The site on this ASCH domain-containing protein from Pirellulales poses a mixed chemical problem. Exposed tryptophans, methionines and tyrosines lie among lysines and arginines, so a binder must cover nonpolar surface while accommodating the positive charges beside it. The binding outcomes and structures described here are all predictions, with no affinity measurements behind them.

The target sequence is: MLLFKKKFLPAIRSGEKTQTIRLWKWRMMRPGQRSYIPGAGYVAILQVEPVALAALTDADAIPDGFATADALRHELSTIYGDKLAAGYQAFRVVFRVTGEAK

The starting design, a 90-residue minibinder, is: NRELRRIRRYMNAIEKILDLMRRGPEASIGRAAEALKIFENDDFLRQFYERFRRFARSGFSKDDRKEFIEELEELLEELKEFMEEEEEEQ

Predicted starting complex, target first:
Amino acid sequence: MLLFKKKFLPAIRSGEKTQTIRLWKWRMMRPGQRSYIPGAGYVAILQVEPVALAALTDADAIPDGFATADALRHELSTIYGDKLAAGYQAFRVVFRVTGEAK
Amino acid sequence: NRELRRIRRYMNAIEKILDLMRRGPEASIGRAAEALKIFENDDFLRQFYERFRRFARSGFSKDDRKEFIEELEELLEELKEFMEEEEEEQ
């Protein structure tokens, strides 16, 4: 189960949003898994890779549903706050809606 | 709603697990492990169950327990925020 803010669910359901950046102490997912998104259905996990937030580009932000890397970094700062300073590792999670509903 | 009922069950289980882990280290570990089985079949949350078992096999240091409690607290906050947003849209 992956949780998203309600504002992102329409873009996930439409296939416009295919990426999320997660801060974890532990790798929580692997490529090849399925995950359930409450309010959006099942997704296939295609990639899980470490990223440096400072190195994200505007092109990286588009699949996440943001127009720019700065907008994406601002949203992550809002969500994760102190975790960015606490040495959590950022993971780029790429996913695709499978069309399977519960 | 079945999704919301499942999320509430997860939240209730996390609160019980946190209570067990904060009260006493040794007597509570076995009960916490049993309660964490609620996550064993979840595609994401099973990592909490699997990580706990690894920590328990390696002796489960005080630092590991504190870190695990903190991660469960973060998960509980995520679930609460999700439920609050769901209620506001209803």
């Amino acid at each position: 189960m992956l949780l998203f803010k309600k504002k992102f669910l329409p873009a996930i359901r439409s296939g416009e949003k295919t990426q999320t950046i997660r801060l974890w102490k532990w790798r929580m997912m692997r490529p090849g898994q399925r995950s359930y998104i409450p309010g959006a259905g099942y997704v296939a996990i295609l990639q899980v890779e470490p990223v440096a937030l400072a190195a994200l580009t505007d092109a990286d932000a588009i699949p996440d549903g943001f127009a720019t890397a700065d907008a994406l970094r601002h949203e992550l700062s809002t969500i994760y706050g102190d975790k960015l300073a606490a040495g959590y590792q950022a993971f780029r999670v790429v996913f695709r809606v499978t069309g399977e509903a519960k | 709603n079945r999704e919301l009922r499942r999320i509430r069950r997860y939240m209730n289980a996390i609160e019980k697990i946190l209570d067990l882990m904060r009260r006493g280290p040794e007597a509570s570990i076995g009960r916490a492990a049993e309660a964490l089985k609620i996550f064993e079949n979840d595609d994401f949350l099973r990592q909490f169950y699997e990580r706990f078992r690894r920590f328990a096999r390696s002796g489960f240091s005080k630092d590991d327990r504190k870190e695990f409690i903190e991660e469960l607290e973060e998960l509980l906050e995520e679930l609460k925020e999700f439920m609050e947003e769901e209620e506001e849209e209803q």

Each variant is made from, and compared with, the best design so far, called the reference. Changes always refer to binder positions.

The first variant has F to D at position 44, L to M at position 79 and E to Y at position 85. It is predicted to be harmless, and the reference stays. In helix 3, F44 lies against target L2, W24, M28 and M29, whereas D44, in a shifted pose, hydrogen bonds to target S35 and the backbone of target M1 and Y36. In helix 4, M79 only grazes the target, and Y85 keeps target K5 but loses K6. New polar contacts may offset the lost packing.

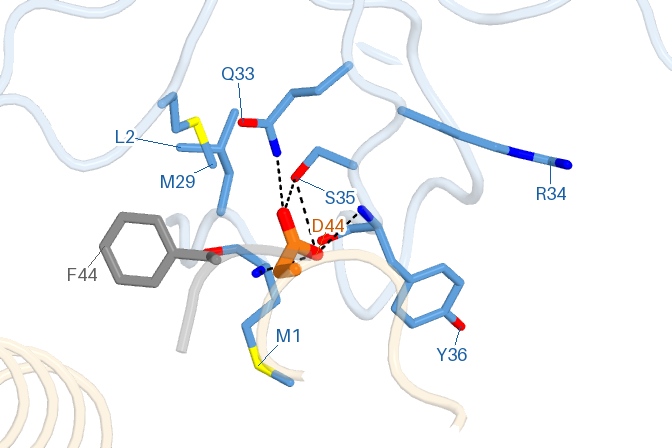
F to D at position 44 near target M1, M29, S35 and Y36, with the old side chain gray, the new one orange and target residues blue. These views use one predicted model apiece and draw its polar contacts as dashes; only those that persist from model to model count as bonds in the text.

L to A at position 45 with Q to R at position 47 is strongly disfavored by the calculation. In the reference, L45 brushes target M1 and Q47 rests on target M28; the variant has no reliable placement. Alanine may weaken the support for helix 3, or arginine may be repelled by this basic surface.

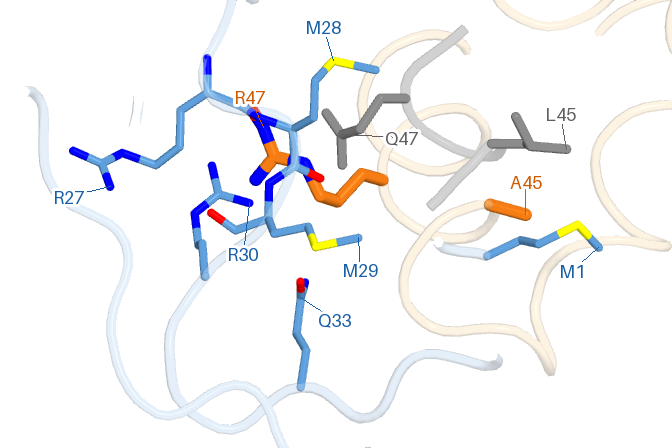
L to A at position 45 and Q to R at position 47, near target M1, R27, M28 and R30.

F to M at position 55 is predicted to be harmless and is not carried forward. The helix 3 phenylalanine touches target W26, while methionine makes no lasting contact, so this aromatic pairing appears dispensable.

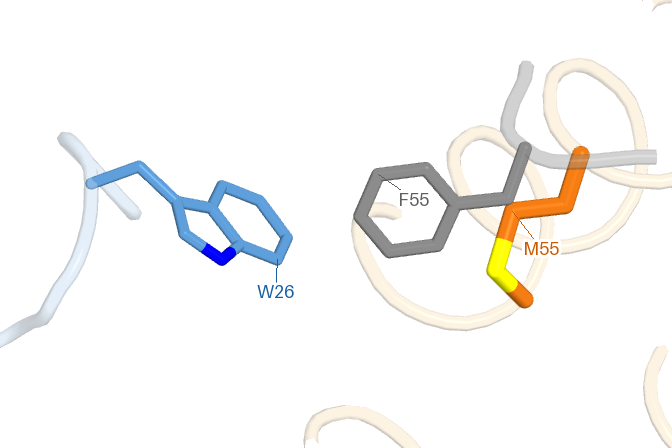
F to M at position 55, beside target W26.

Next come R to H at position 6, E to I at position 86 and E to L at position 89, together predicted to be very harmful. Binder R6, in helix 1, hardly reaches target Y36, but E86 and E89 both lie against target K6, and E86 forms a salt bridge with it. No dependable pose emerges, perhaps because both acids leave that lysine at once.

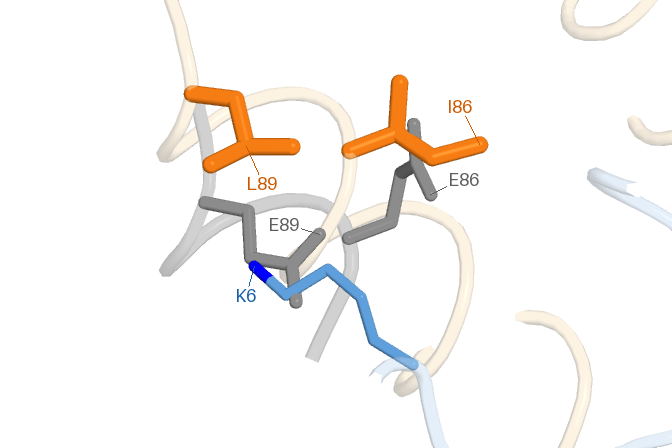
E to I at position 86 and E to L at position 89, beside target K6.

E to M at position 71 is favored by the calculation and becomes the reference. The helix 4 glutamate lies on target W26 and hydrogen bonds to target Y88. Methionine packs against target K25 and W26, while binder E74 takes over the bond to Y88 and binder E67 gains one to W26. A flexible, uncharged side chain probably suits the indole and the lysine's carbon chain better than a carboxylate does.

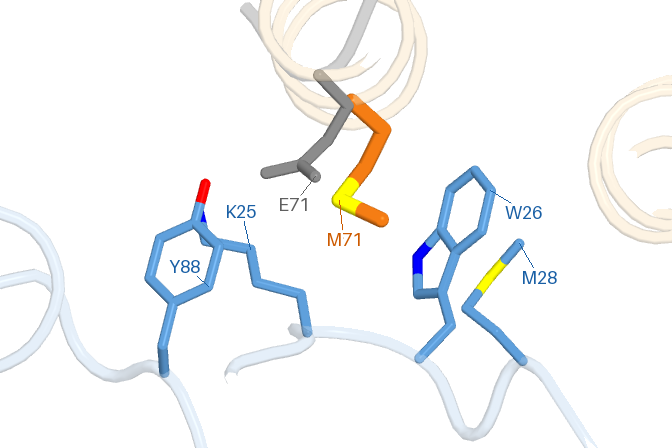
E to M at position 71, with target K25, W26, M28 and Y88.

The calculation strongly disfavors M to F at position 71 combined with F to L at position 82 and E to D at position 85. The pose moves, and F71 meets target M1 and M28 instead of K25 and W26. L82 keeps target L3 but leaves P38, D85 pairs with target K5, and binder E3 and Y10 in helix 1 lose their hold on target Y36 and M1. The rigid ring at 71 or the smaller residue at 82 could be responsible.

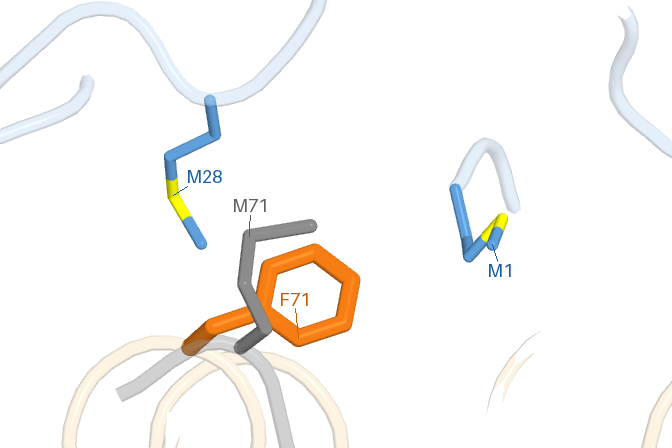
M to F at position 71 near target M1 and M28, with the old binder laid onto the new pose.

M to D at position 71, F to V at position 82 and E to Y at position 86 are jointly predicted to be harmful. D71 forms a salt bridge with target K25 but no longer covers W26, and V82 reaches only target L3. Y86 exchanges the salt bridge to target K6 for contacts with target L9 and P38. The gains apparently fail to repay these losses.

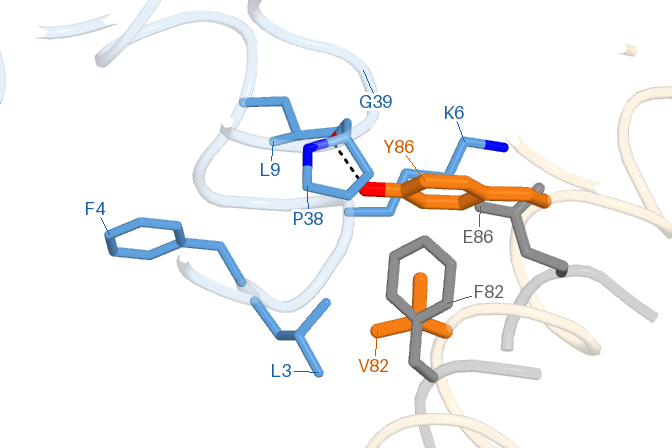
F to V at position 82 and E to Y at position 86, near target L3, K6, L9 and P38.

E to D at position 74 with F to W at position 82 is predicted to be helpful, and both enter the reference. The shorter acid retains the salt bridge to target K83 and the hydrogen bond to target Y88. Tryptophan lies on target L3 and P38, as phenylalanine does, and binder M71 now reaches target W24. A broader ring and a closer fit of helix 4 are both plausible explanations.

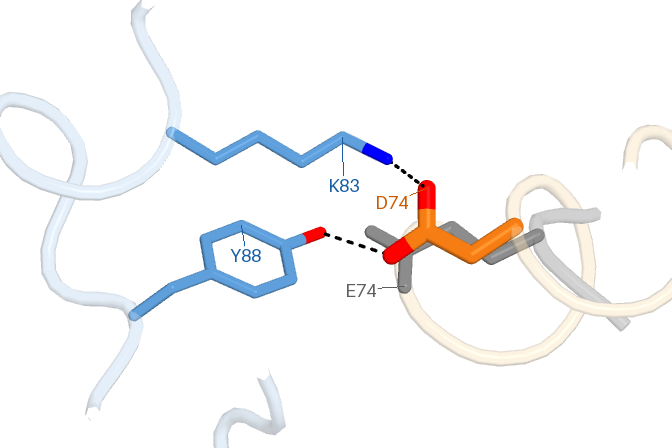
E to D at position 74, with target K83 and Y88.

The calculation favors N to G at position 41, E to D at position 70 and L to M at position 79, making this the new reference. Loop position 41 has no stable target contact before or after. D70 keeps the salt bridge to target K25 and adds packing and a hydrogen bond with target W26, while M79 touches target M1 as well as L3. An acid serving both lysine and indole looks useful, though the credit cannot be divided.

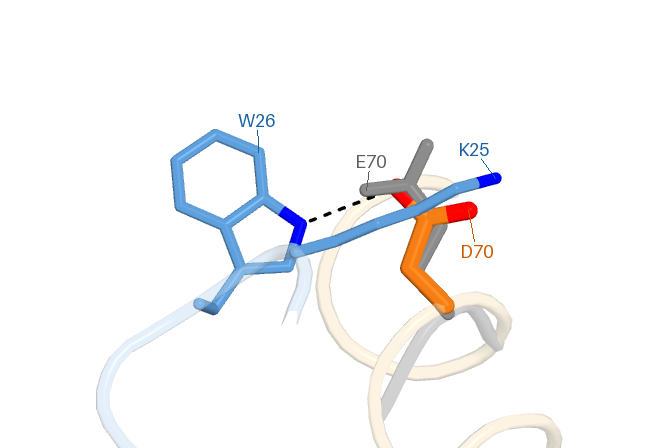
E to D at position 70 by target K25 and W26, with the old binder laid onto the new pose.

D to Q at position 74, L to F at position 75 and E to K at position 81 together are predicted to be very harmful. Q74 still contacts target W24 and the K25 backbone but loses target Y88. F75 reaches target M1, where leucine only skims M28. K81 bonds to the backbone of target I79 but sits near the like charge of target K83. Losing Y88 or crowding at position 75 may contribute.

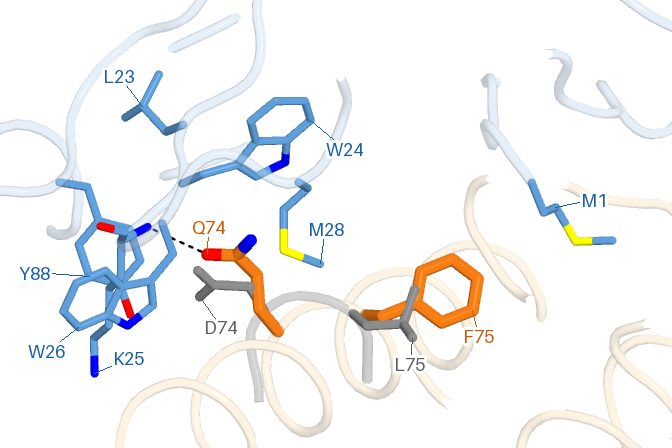
D to Q at position 74 and L to F at position 75, near target M1, W24, K25, M28 and Y88.

A variant with I to W at position 7, D to E at position 70 and E to M at position 81 is heavily disfavored. In the reference, I7 rests on target M1, D70 engages target K25 and W26, and E81 scarcely meets target I79. The variant cannot be placed with confidence, so crowding by tryptophan or a misfit of the longer acid remains conjecture.

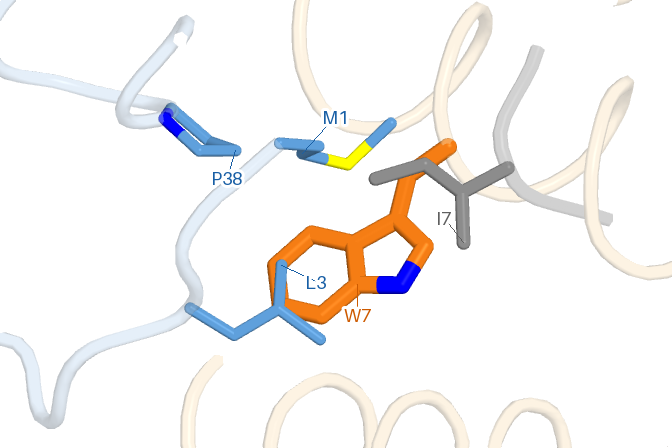
I to W at position 7, near target M1, L3 and P38.

E to N at position 3, I to V at position 7 and Q to K at position 47 are disfavored as a set. N3 stays on target P38 but drops the hydrogen bond to target Y36, V7 largely withdraws from target M1, and K47 loses the bond to the target M28 backbone. Several small losses probably add up.

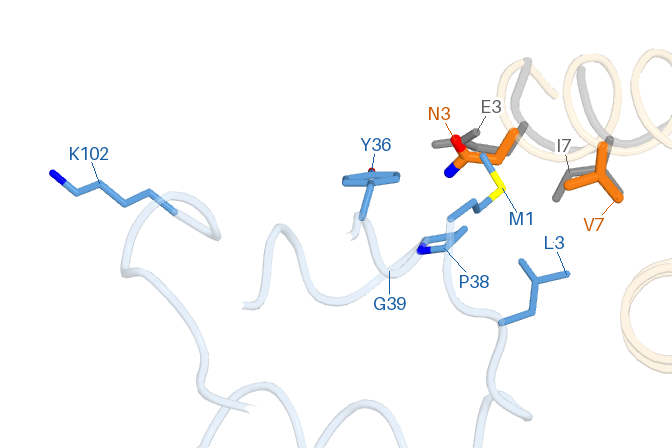
E to N at position 3 and I to V at position 7, near target M1, L3, Y36 and P38.

Combining Y to H at position 10, D to N at position 42 and E to K at position 67 is predicted to be harmful. H10 has little of tyrosine's contact with target M1, and N42 loses the aspartate's packing and backbone hydrogen bond there. K67 still lies on target W26. Uncovering M1 is a likely cost, though the charge reversal may also matter.

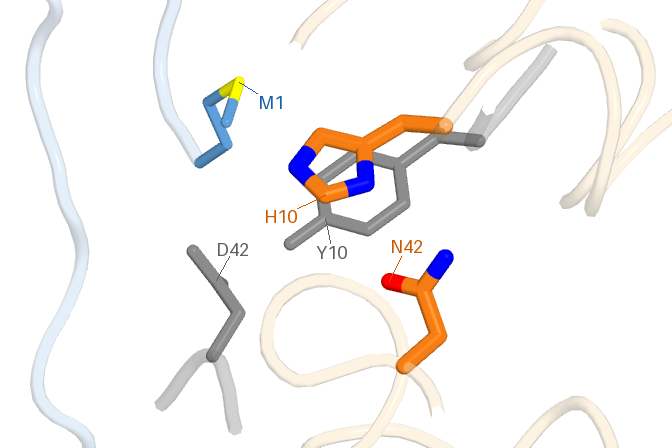
Y to H at position 10 and D to N at position 42 by target M1, with the old binder laid onto the new pose.

I to L at position 38 with E to N at position 89 is predicted to be harmless, leaving the reference in place. Neither loop residue at 38 holds the target. N89 gives up the salt bridge to target K6, which seems expendable while binder E86 remains.

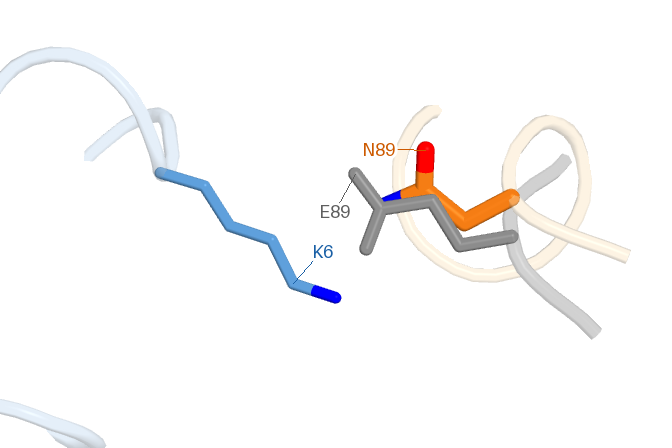
E to N at position 89, beside target K6.

The calculation is indifferent to E to D at position 67, M to Q at position 71 and E to V at position 89, and none is kept. D67 moves from target W26 to a salt bridge with K25, and V89 touches target K6 without pairing charges. Q71 trades target M28 for W24, stays on W26 and bonds to the K25 backbone. Being flexible and uncharged, glutamine may stand in for methionine.

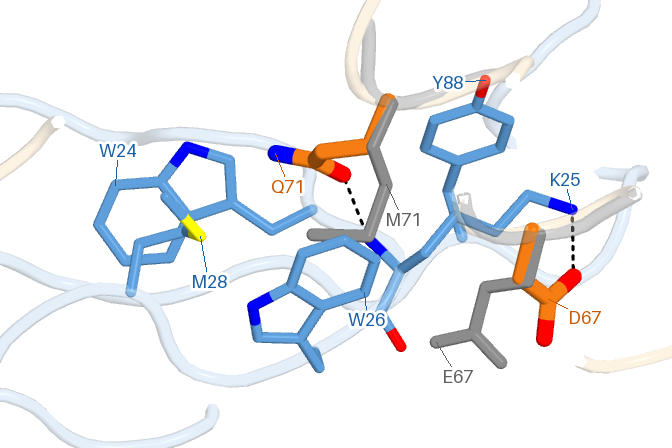
E to D at position 67 and M to Q at position 71, near target W24, K25, W26 and M28.

S to P at position 28, E to Y at position 67 and E to R at position 81 are predicted to be helpful together and form the new reference. Loop position 28 stays off the target. Y67 offers target W26 an aromatic partner in place of glutamate, and R81 packs against target I79, which E81 hardly reaches, despite the nearby positive charge of target K83. Binder G41 and D42 also gain hydrogen bonds to target Y42 and the Y36 backbone. Better packing or a stiffer loop could underlie the gain.

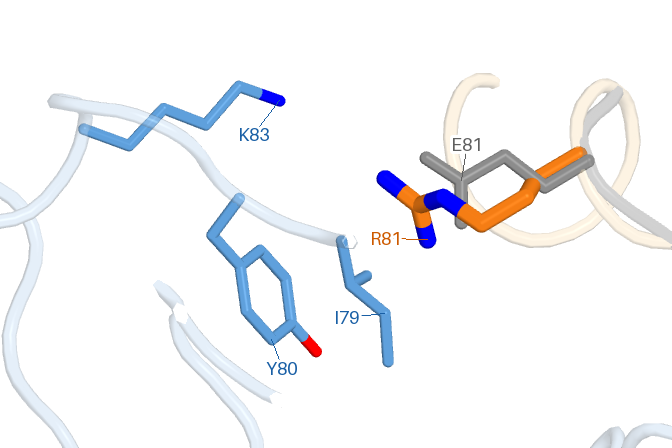
E to R at position 81, with target I79, Y80 and K83.

E to I at position 85 is predicted to be harmless and is not retained. Both side chains lie against target K5, suggesting that this contact needs no negative charge.

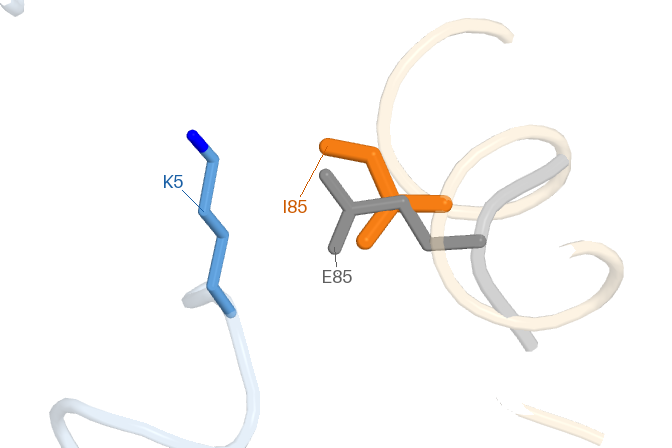
E to I at position 85, beside target K5.

The best design overall is the reference carrying P28, G41, Y67, D70, M71, D74, M79, R81 and W82. The calculation favors it strongly over the start and models its interface with confidence.

Its sequence is: NRELRRIRRYMNAIEKILDLMRRGPEAPIGRAAEALKIFEGDDFLRQFYERFRRFARSGFSKDDRKYFIDMLEDLLEEMKRWMEEEEEEQ

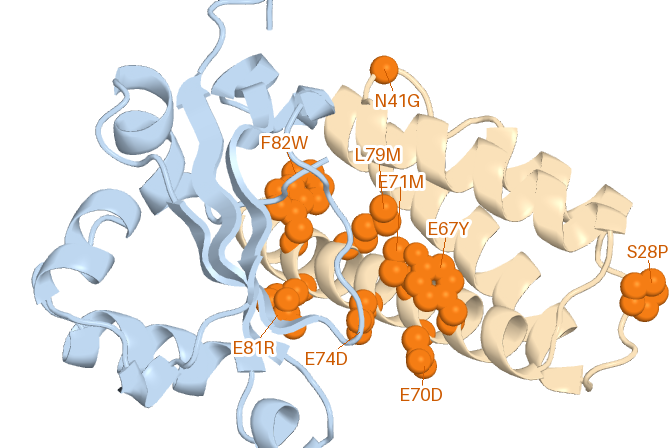
The whole final complex, with the target pale blue, the binder pale orange and side chains that differ from the start as orange spheres.

The predictions favor a binder whose helix 4 follows the target's W24, K25 and W26. A flexible, uncharged residue at binder position 71 has the most direct support. Evidence from combined changes points to aspartate at 70 for target K25 and W26, aspartate at 74 for target Y88, tyrosine at 67 on target W26, and methionine at 79 with a large aromatic at 82 over target L3. Binder I7, Y10 and D42 are best kept around target M1, along with E3 for target Y36. Positions 55, 85 and 89 appear tolerant.

The changes to avoid come from disfavored combinations and are therefore less certain. They include small residues at 82, phenylalanine or aspartate at 71, a positive charge at 47, a bulkier or smaller residue at 7, and removal of the acid at 86. Across this site, the predictions favor covering the exposed nonpolar side chains while placing short acids where they can also accept hydrogen bonds.